# Substitutions in a minibinder against an HTH luxR-type domain-containing protein

The target was an HTH luxR-type domain-containing protein from Prolixibacteraceae.

Target sequence: MNSFEENNLFENIQQGDEKAFEKLFKLYYGYLCNFATKIIADDVAAEEIVQEFFVKFWERRADLKVETSLKNYLFRSVKNLCLNYIKHSNIKLLHAQKVIAESETNSFNNDYIEVDLAADIAKSIEELPEKRREIFRLSREEGLKYREIAEKLNISIKTVEAQMSLAIKSLRDKLKKYNTFIFYFFVSRTKNI

Starting binder: SEKEAELIFFSVVDLMIEEFKENGPDDSIEFVFKSLKVLKKLAKKFPKLSEYFSILKKPIYKVILEDSEEAVKELEETYNKIRDER

Structure prediction before any mutation:
Amino acid sequence: MNSFEENNLFENIQQGDEKAFEKLFKLYYGYLCNFATKIIADDVAAEEIVQEFFVKFWERRADLKVETSLKNYLFRSVKNLCLNYIKHSNIKLLHAQKVIAESETNSFNNDYIEVDLAADIAKSIEELPEKRREIFRLSREEGLKYREIAEKLNISIKTVEAQMSLAIKSLRDKLKKYNTFIFYFFVSRTKNI
Amino acid sequence: SEKEAELIFFSVVDLMIEEFKENGPDDSIEFVFKSLKVLKKLAKKFPKLSEYFSILKKPIYKVILEDSEEAVKELEETYNKIRDER
Repeated sequence: MNSFEENNLFENIQQGDEKAFEKLFKLYYGYLCNFATKIIADDVAAEEIVQEFFVKFWERRADLKVETSLKNYLFRSVKNLCLNYIKHSNIKLLHAQKVIAESETNSFNNDYIEVDLAADIAKSIEELPEKRREIFRLSREEGLKYREIAEKLNISIKTVEAQMSLAIKSLRDKLKKYNTFIFYFFVSRTKNI
Repeated sequence: SEKEAELIFFSVVDLMIEEFKENGPDDSIEFVFKSLKVLKKLAKKFPKLSEYFSILKKPIYKVILEDSEEAVKELEETYNKIRDER
């Protein structure tokens, strides 16, 4: 569904069009349930969260302001509900066990893993300036302490610290795509063919 | 190789900590869970990394659940101990 059709659908929903709401529900319910299950590792609770979200979405429809795409709003809202579920739950040990177990099952065939984060990190490290890359590898690959790096390269400890900070920030900047909700949704959608 | 796996493992932890400090766990949940999956995959292949992950797992989940500066600091201290004892 393109952006124009999405905006039109949302406007109809806000006006109380039940068929427009049903279309939205049918289009996204399965994707949102799969997404929520990956976060909370409990498909029953995930389904309940998504159902509750759609009930509240319909109830509040007239007052909603969606400044990004409707897709982004849906997935961000469900994510936040899942995280709130985790925060208010006294099942953090159970959550850790379920997250580990769920990542080993083929329930949804790793639908959310289409970009290899490990490969992108390796590439980003290779793209660091030569001096910064050397310092980073000595610390993280070879396990040298900052003083040992400073002595080996004949530089100050403060220079090692600054270079490590800059390296981590540079890697983070190059990997910002893993924080974008749109990218995740696009990849997940293409896997359902 | 084991050395390359350690590079990736520690780089992932570095990035998770930086992300927790800058945006908190809620705004970066996709990256956080992708990161945990990478750590777990490496831990399955390399016993040393399995040990590191078992130590880091609880502090990481504590940050996710509590979203506090104290939880992030505890994670950092645990991580620094692992690196210092390598």

Binding was never measured; every structure and outcome here was computed.

## Mutant 1: Glu18Tyr

Glu18, in the binder's first helix, lay against the target's Ile168 and Arg172. Compared with the starting binder, Glu18Tyr produced tighter predicted binding, and this mutant became the working design. Tyrosine kept those neighbors and reached Lys169, its ring probably covering the nonpolar parts of these side chains better. The binder also shifted, losing contacts at its Val12, Glu19 and Glu22.

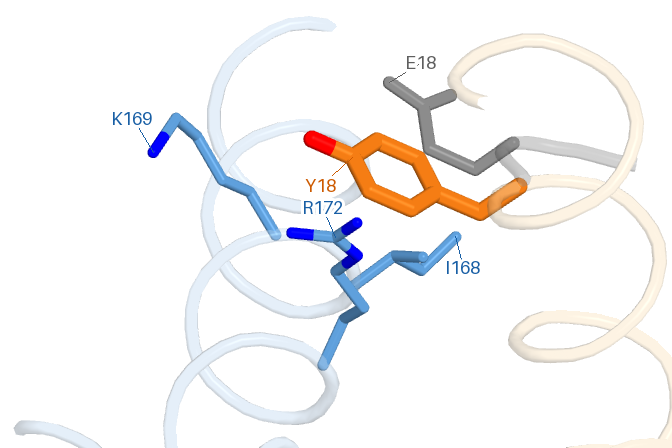
Glu18Tyr beside Ile168, Lys169 and Arg172, with the old side chain gray, the new one orange and target residues blue. Each close-up shows one of several predicted models, with close polar atoms joined by dashes; the text goes by what most predictions agree on, which may be fewer bonds.

## Mutant 2: Leu15Phe + Glu66Asp

Leu15, in helix 1, nestled against the target's Ile121, Leu171 and Arg172, while Glu66, in helix 3, touched target Leu93. The pair probably left the binder holding on far less tightly in the model. No reliable complex emerged. Phenylalanine may have been too bulky, but the substitutions were not tested separately.

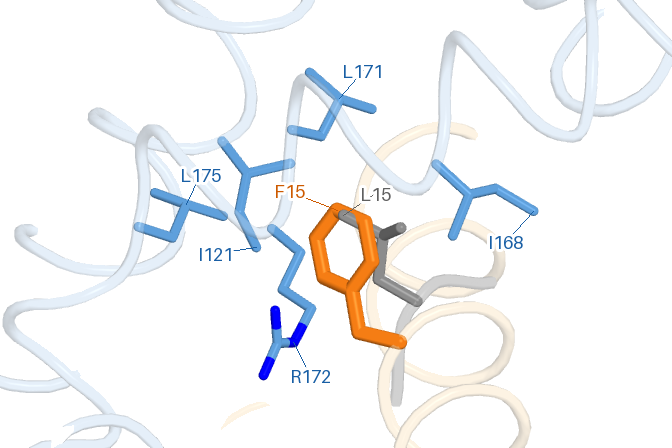
Leu15Phe with target Ile121, Leu171 and Arg172.

## Mutant 3: Phe31Lys

Phe31, in helix 2, rested on target Leu117. With Phe31Lys, the binder appeared to bind far less tightly in the prediction. Its placement became uncertain, plausibly because a charged, flexible chain could not replace a ring on a hydrophobic surface.

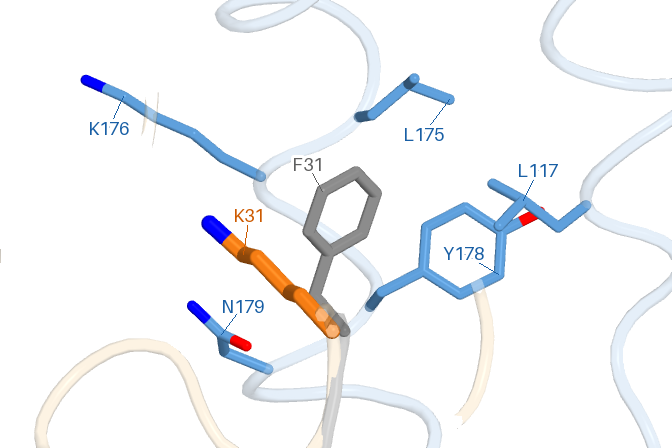
Phe31Lys laid onto the earlier pose, with target Leu117, Leu175 and Tyr178.

## Mutant 4: Glu6Asp + Leu36His

Glu6, in helix 1, grazed the target's Arg140 and Glu141, and Leu36, in helix 2, brushed target Glu104. The pair was computed to be roughly affinity-neutral and was not kept. Asp6 remained marginal, His36 had no lasting partner, and binder Lys3 gained contact with target Glu141. Both substituted positions seemed peripheral.

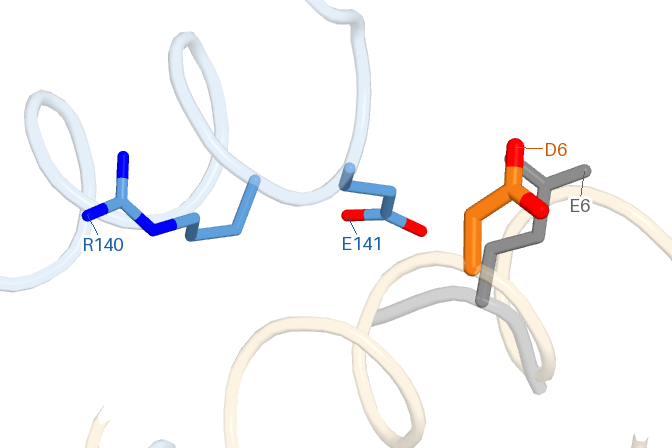
Glu6Asp near target Arg140 and Glu141.

## Mutant 5: Asp26Trp + Tyr61Leu

Asp26, in a loop, formed a salt bridge with target Lys79. Tyr61, in helix 3, contacted the target's Ile100 and Ala101 and hydrogen-bonded to Glu104. Bearing both substitutions, the binder bound with essentially unchanged predicted strength, so the working design stood. In a shifted pose, Trp26 met target Leu83 and Ile86, and Leu61 met Ala96. New hydrophobic packing may have offset the lost polar bonds.

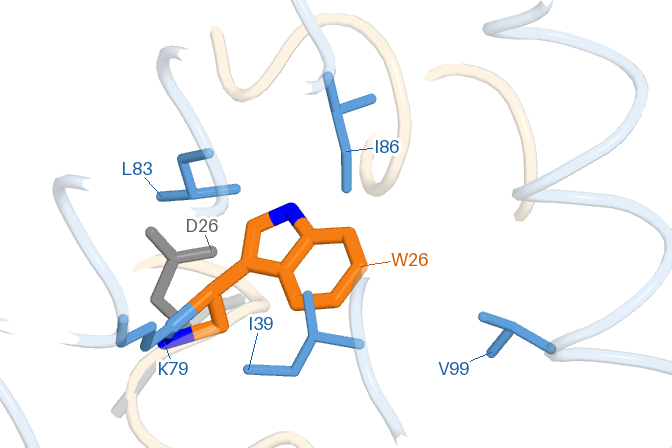
Asp26Trp near target Lys79, Leu83 and Ile86, with the old binder laid onto the new pose.

## Mutant 6: Leu7Arg

Leu7, in helix 1, sat among the target's Ile125, Phe136, Arg137, Arg140 and Glu141. Relative to the working design, Leu7Arg produced far looser predicted binding. The model found no convincing arrangement. Arginine likely forced a long, positive side chain into a hydrophobic pocket already bordered by arginines.

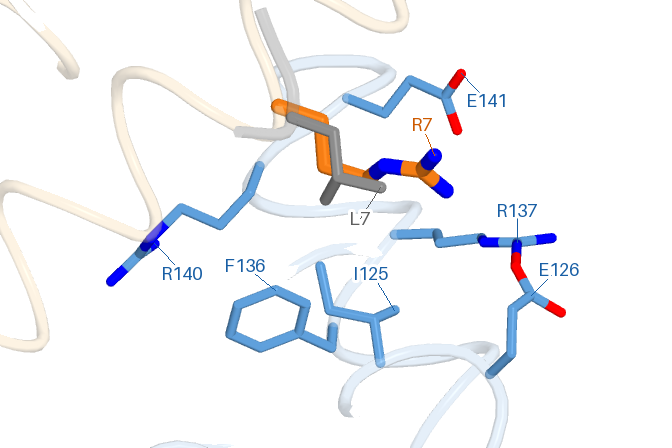
Leu7Arg among target Ile125, Phe136, Arg137 and Arg140.

## Mutant 7: Leu15Arg + Ile64Leu

Leu15 contacted the target's Ile121, Leu171 and Arg172, and Ile64, in helix 3, made a backbone hydrogen bond to target Lys79. These substitutions probably left the binder much more weakly attached in the model. No dependable pose remained. Burying a charge beside target Arg172 was the likelier cause, though Ile64Leu could have contributed.

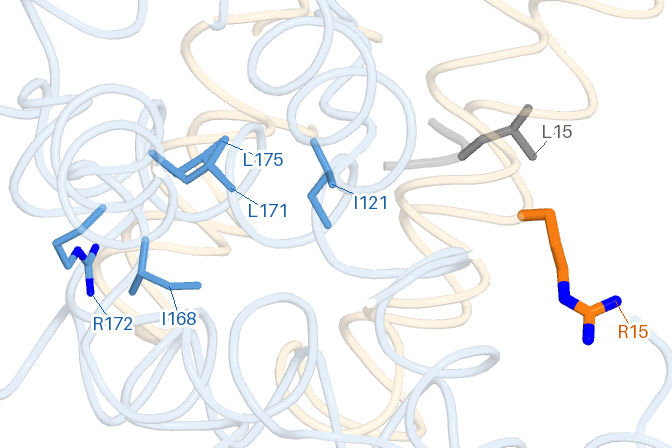
Leu15Arg with target Ile121, Leu171 and Arg172.

## Mutant 8: Asp27His

The binder's loop residue Asp27 paired with target Arg76. With Asp27His, the modelled binder appeared to bind about as tightly, and the substitution was set aside. The pose moved, His27 only skimmed target Asn179, and binder Ser28 gained a hydrogen bond to target Arg172. The original salt bridge seemed dispensable.

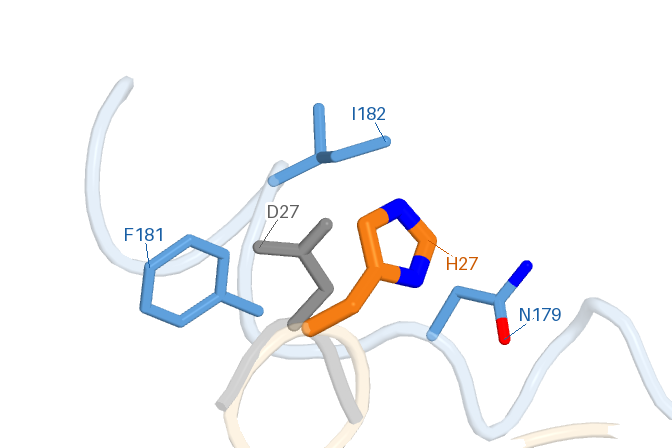
Asp27His near target Asn179, with the old binder laid onto the new pose.

## Mutant 9: Ser11Gly + Glu66His

Ser11, in helix 1, lay against target Phe136, and Glu66 against target Leu93. The prediction marked this pair as strongly affinity-reducing. The complex could not be placed with confidence. Glycine may have removed packing and loosened the helix, but Glu66 had also changed in mutant 2, so its role remained open.

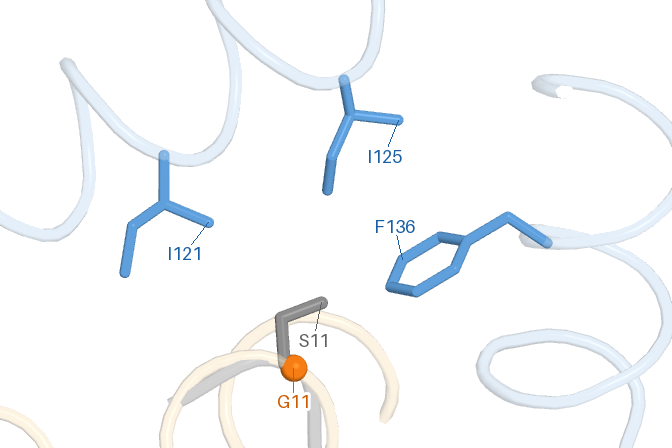
Ser11Gly laid onto the earlier pose, with target Ile121, Ile125 and Phe136.

## Mutant 10: Leu36Val + Lys37Trp

In helix 2, Leu36 brushed target Glu104, and Lys37 formed a salt bridge with target Glu114. Bearing these substitutions, the binder was predicted to bind about as strongly, and neither was retained. Val36 made no stable contact, while Trp37 leaned on the target's Lys38, Asn110 and Glu114, and binder Lys34 reached target Ile113. Packing perhaps compensated for the lost charge pair.

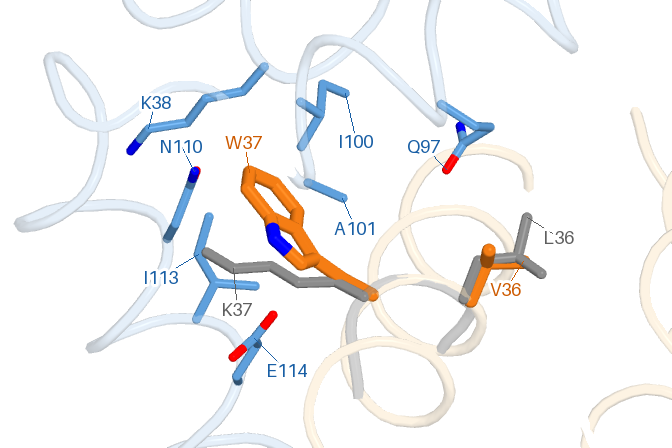
Lys37Trp + Leu36Val near target Lys38, Asn110 and Glu114, with the old binder laid onto the new pose.

## Mutant 11: Leu65Ile

Leu65, in helix 3, touched the target's Leu93, Ala96, Gln97 and Ile100. Leu65Ile produced roughly equivalent computed binding, and the working design stayed. Isoleucine touched target Leu83 instead, suggesting that the original packing was not essential.

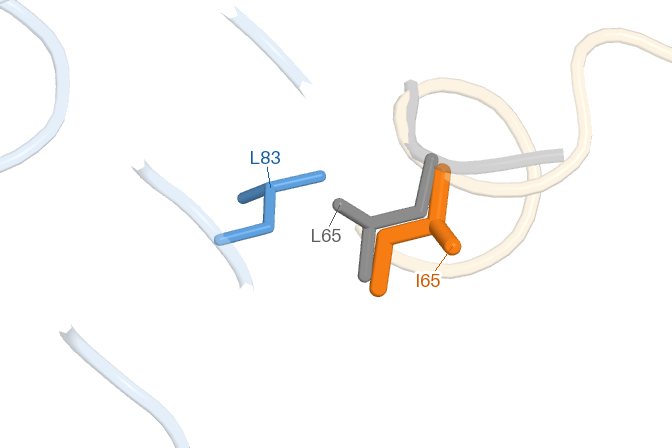
Leu65Ile near target Leu83, with the old binder laid onto the new pose.

## Mutant 12: Asp27Glu + Leu65Glu

Asp27 bridged to target Arg76, and Leu65 lay along the target's Leu93, Ala96, Gln97 and Ile100. The pair probably left the binder binding more tightly in the model, and both substitutions joined the working design. After a shift in pose, Glu65 contacted target Leu83 and formed a salt bridge with Lys87, while Glu27 only grazed Thr180 and Arg189. Binder Ser28 bonded to target Arg172, and binder Phe33 traded target Phe35 for Ile39 and Leu83. The new bridge may have helped, but neither substitution was isolated.

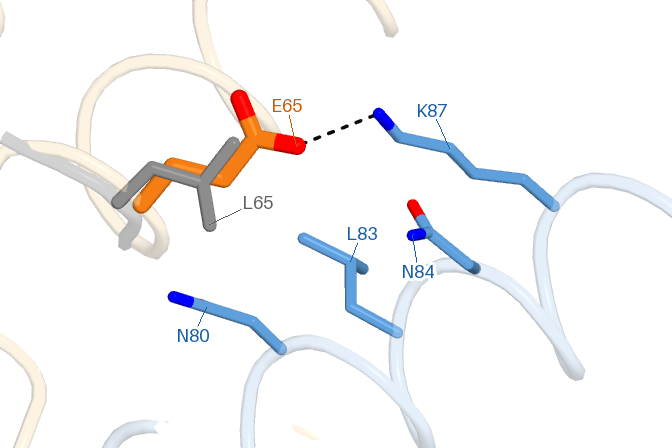
Leu65Glu near target Leu83 and Lys87, with the old binder laid onto the new pose.

## Mutant 13: Ile29Arg + Glu65Ala

Ile29, in helix 2, rested on the target's Phe35 and Lys79, and Glu65 engaged target Leu83 and Lys87. With both replaced, the binder appeared to bind far less tightly in the prediction. Neither new residue held a contact, the pose moved, and binder Asp26 and Ser28 lost their polar bonds. Losing either the hydrophobic packing or the salt bridges could have been responsible.

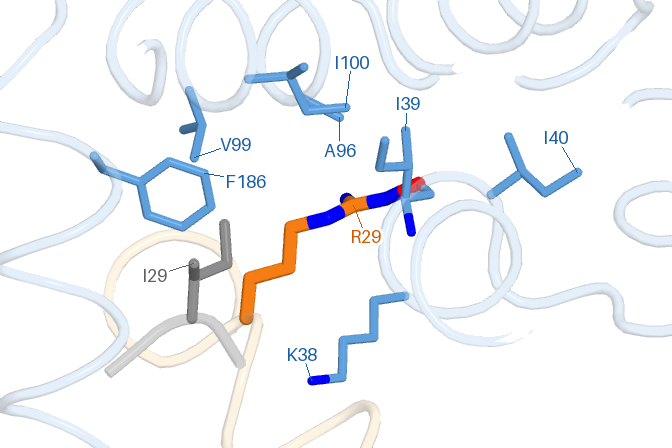
Ile29Arg with target Lys38, Ile39 and Ile40.

## Mutant 14: Gly24Asp

Gly24, in a binder loop, scarcely reached target Arg189. Gly24Asp was predicted to be about affinity-neutral and was dropped. Aspartate found no lasting partner, and binder Ser28 and Asp67 lost their bonds to target Arg172 and Arg189, respectively. Those bonds apparently mattered little.

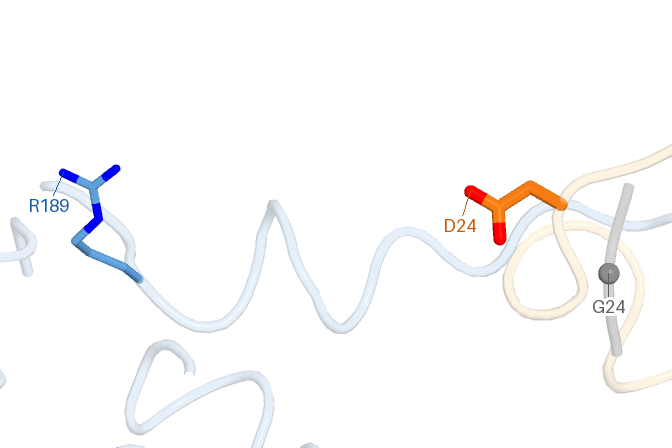
Gly24Asp near target Arg189.

## Mutant 15: Phe33Val + Ser35Leu

In helix 2, Phe33 contacted the target's Ile39, Lys79, Leu83 and Ile86, while Ser35 grazed target Leu117. Bearing both substitutions, the binder was predicted to bind more strongly and became the working design. Val33 had no consistent contact, and Leu35 only brushed target Leu117 and Ile121. The pose shifted, bringing binder Leu15 against target Leu175 while Asp26 and Ser28 lost polar bonds. Helix 1 may have seated better, but the substituted residues' own contacts did not explain the gain.

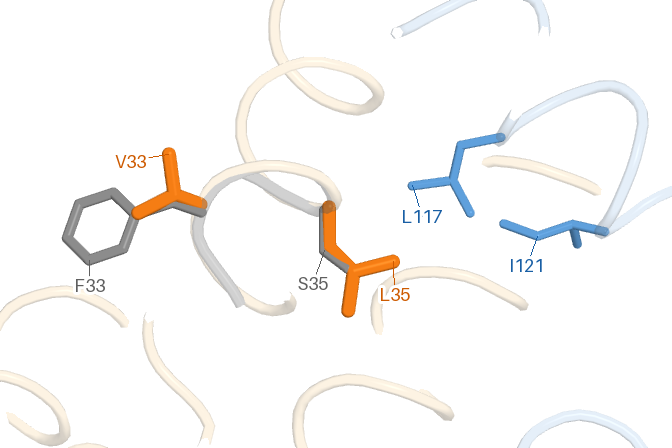
Phe33Val + Ser35Leu near target Leu117 and Ile121, with the old binder laid onto the new pose.

## Mutant 16: Lys40Arg + Lys41Met

In helix 2, Lys40 formed a salt bridge with target Glu104, and Lys41 bound both the side chain and backbone of target Asp111. The pair produced about equivalent predicted binding and was not adopted. Arg40 touched target Ser103, Met41 lay on Glu114 and Val115, and binder Asp14 lost its packing against target Arg140. The new packing may have balanced the lost bridges.

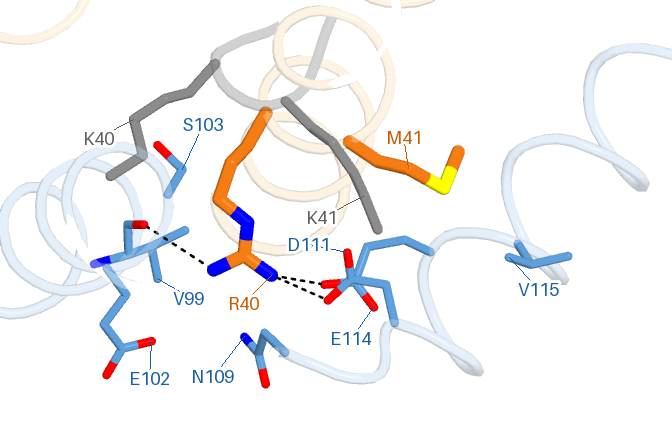
Lys40Arg + Lys41Met with target Ser103, Asp111, Glu114 and Val115.

## Mutant 17: Asn23Asp + Ile64Leu

Neither Asn23, in helix 1, nor Ile64 had a regular target contact in the working design. The pair probably left the modelled binder binding less tightly, and it was discarded. Asp23 gained a salt bridge to target Arg172, Leu64 stayed clear, and binder Phe31 and Leu35 settled against target Leu117. These added contacts did not account for the decline.

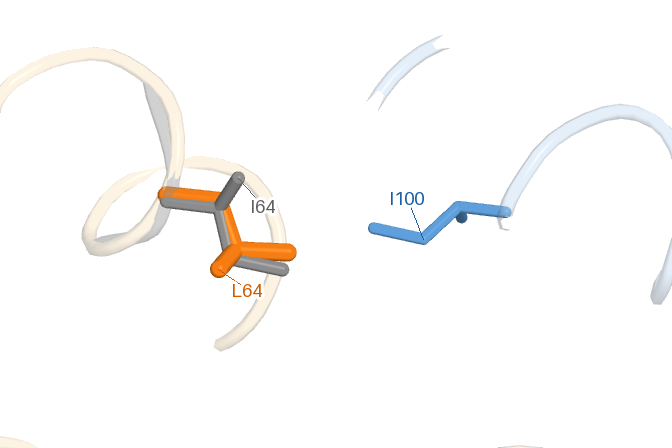
Ile64Leu near target Ile100, with the old binder laid onto the new pose.

## What the predictions favored

The best design was mutant 15, carrying Glu18Tyr + Asp27Glu + Phe33Val + Ser35Leu + Leu65Glu. It was predicted to bind far better than the starting binder, through a confidently modelled interface.

Final binder: SEKEAELIFFSVVDLMIYEFKENGPDESIEFVVKLLKVLKKLAKKFPKLSEYFSILKKPIYKVIEEDSEEAVKELEETYNKIRDER

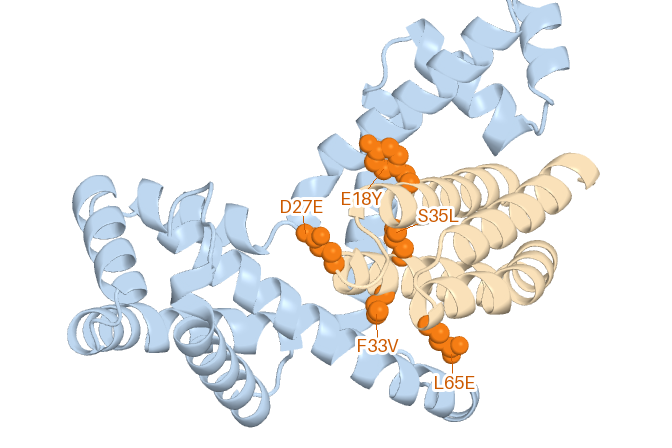
The final complex, with the target pale blue, the binder pale orange and side chains differing from the start as orange spheres.

The predictions favored an interface built around binder helix 1. Leucine suited position 7, against target Ile125 and Phe136, and position 15, against Ile121, Leu171 and Leu175. Serine at 11 fitted beside target Phe136, and tyrosine outperformed glutamate at 18, over Ile168, Lys169 and Arg172. In helix 2, position 31 favored phenylalanine over lysine, its ring finally resting on target Arg172 and Tyr178.

Complementary charges surrounded this core: binder Asp14 and Glu19 paired with target Arg140 and Arg172, and binder Lys3, Lys40 and Lys41 with Glu142, Glu104 and Asp111. Outlying salt bridges often proved exchangeable, and the one from binder Glu65 did not persist in the final model.

The clearest thing to avoid was a positive charge at binder position 7 or 31. Paired substitutions also cautioned, less conclusively, against phenylalanine or arginine at 15, glycine at 11, arginine at 29 and replacing Glu66.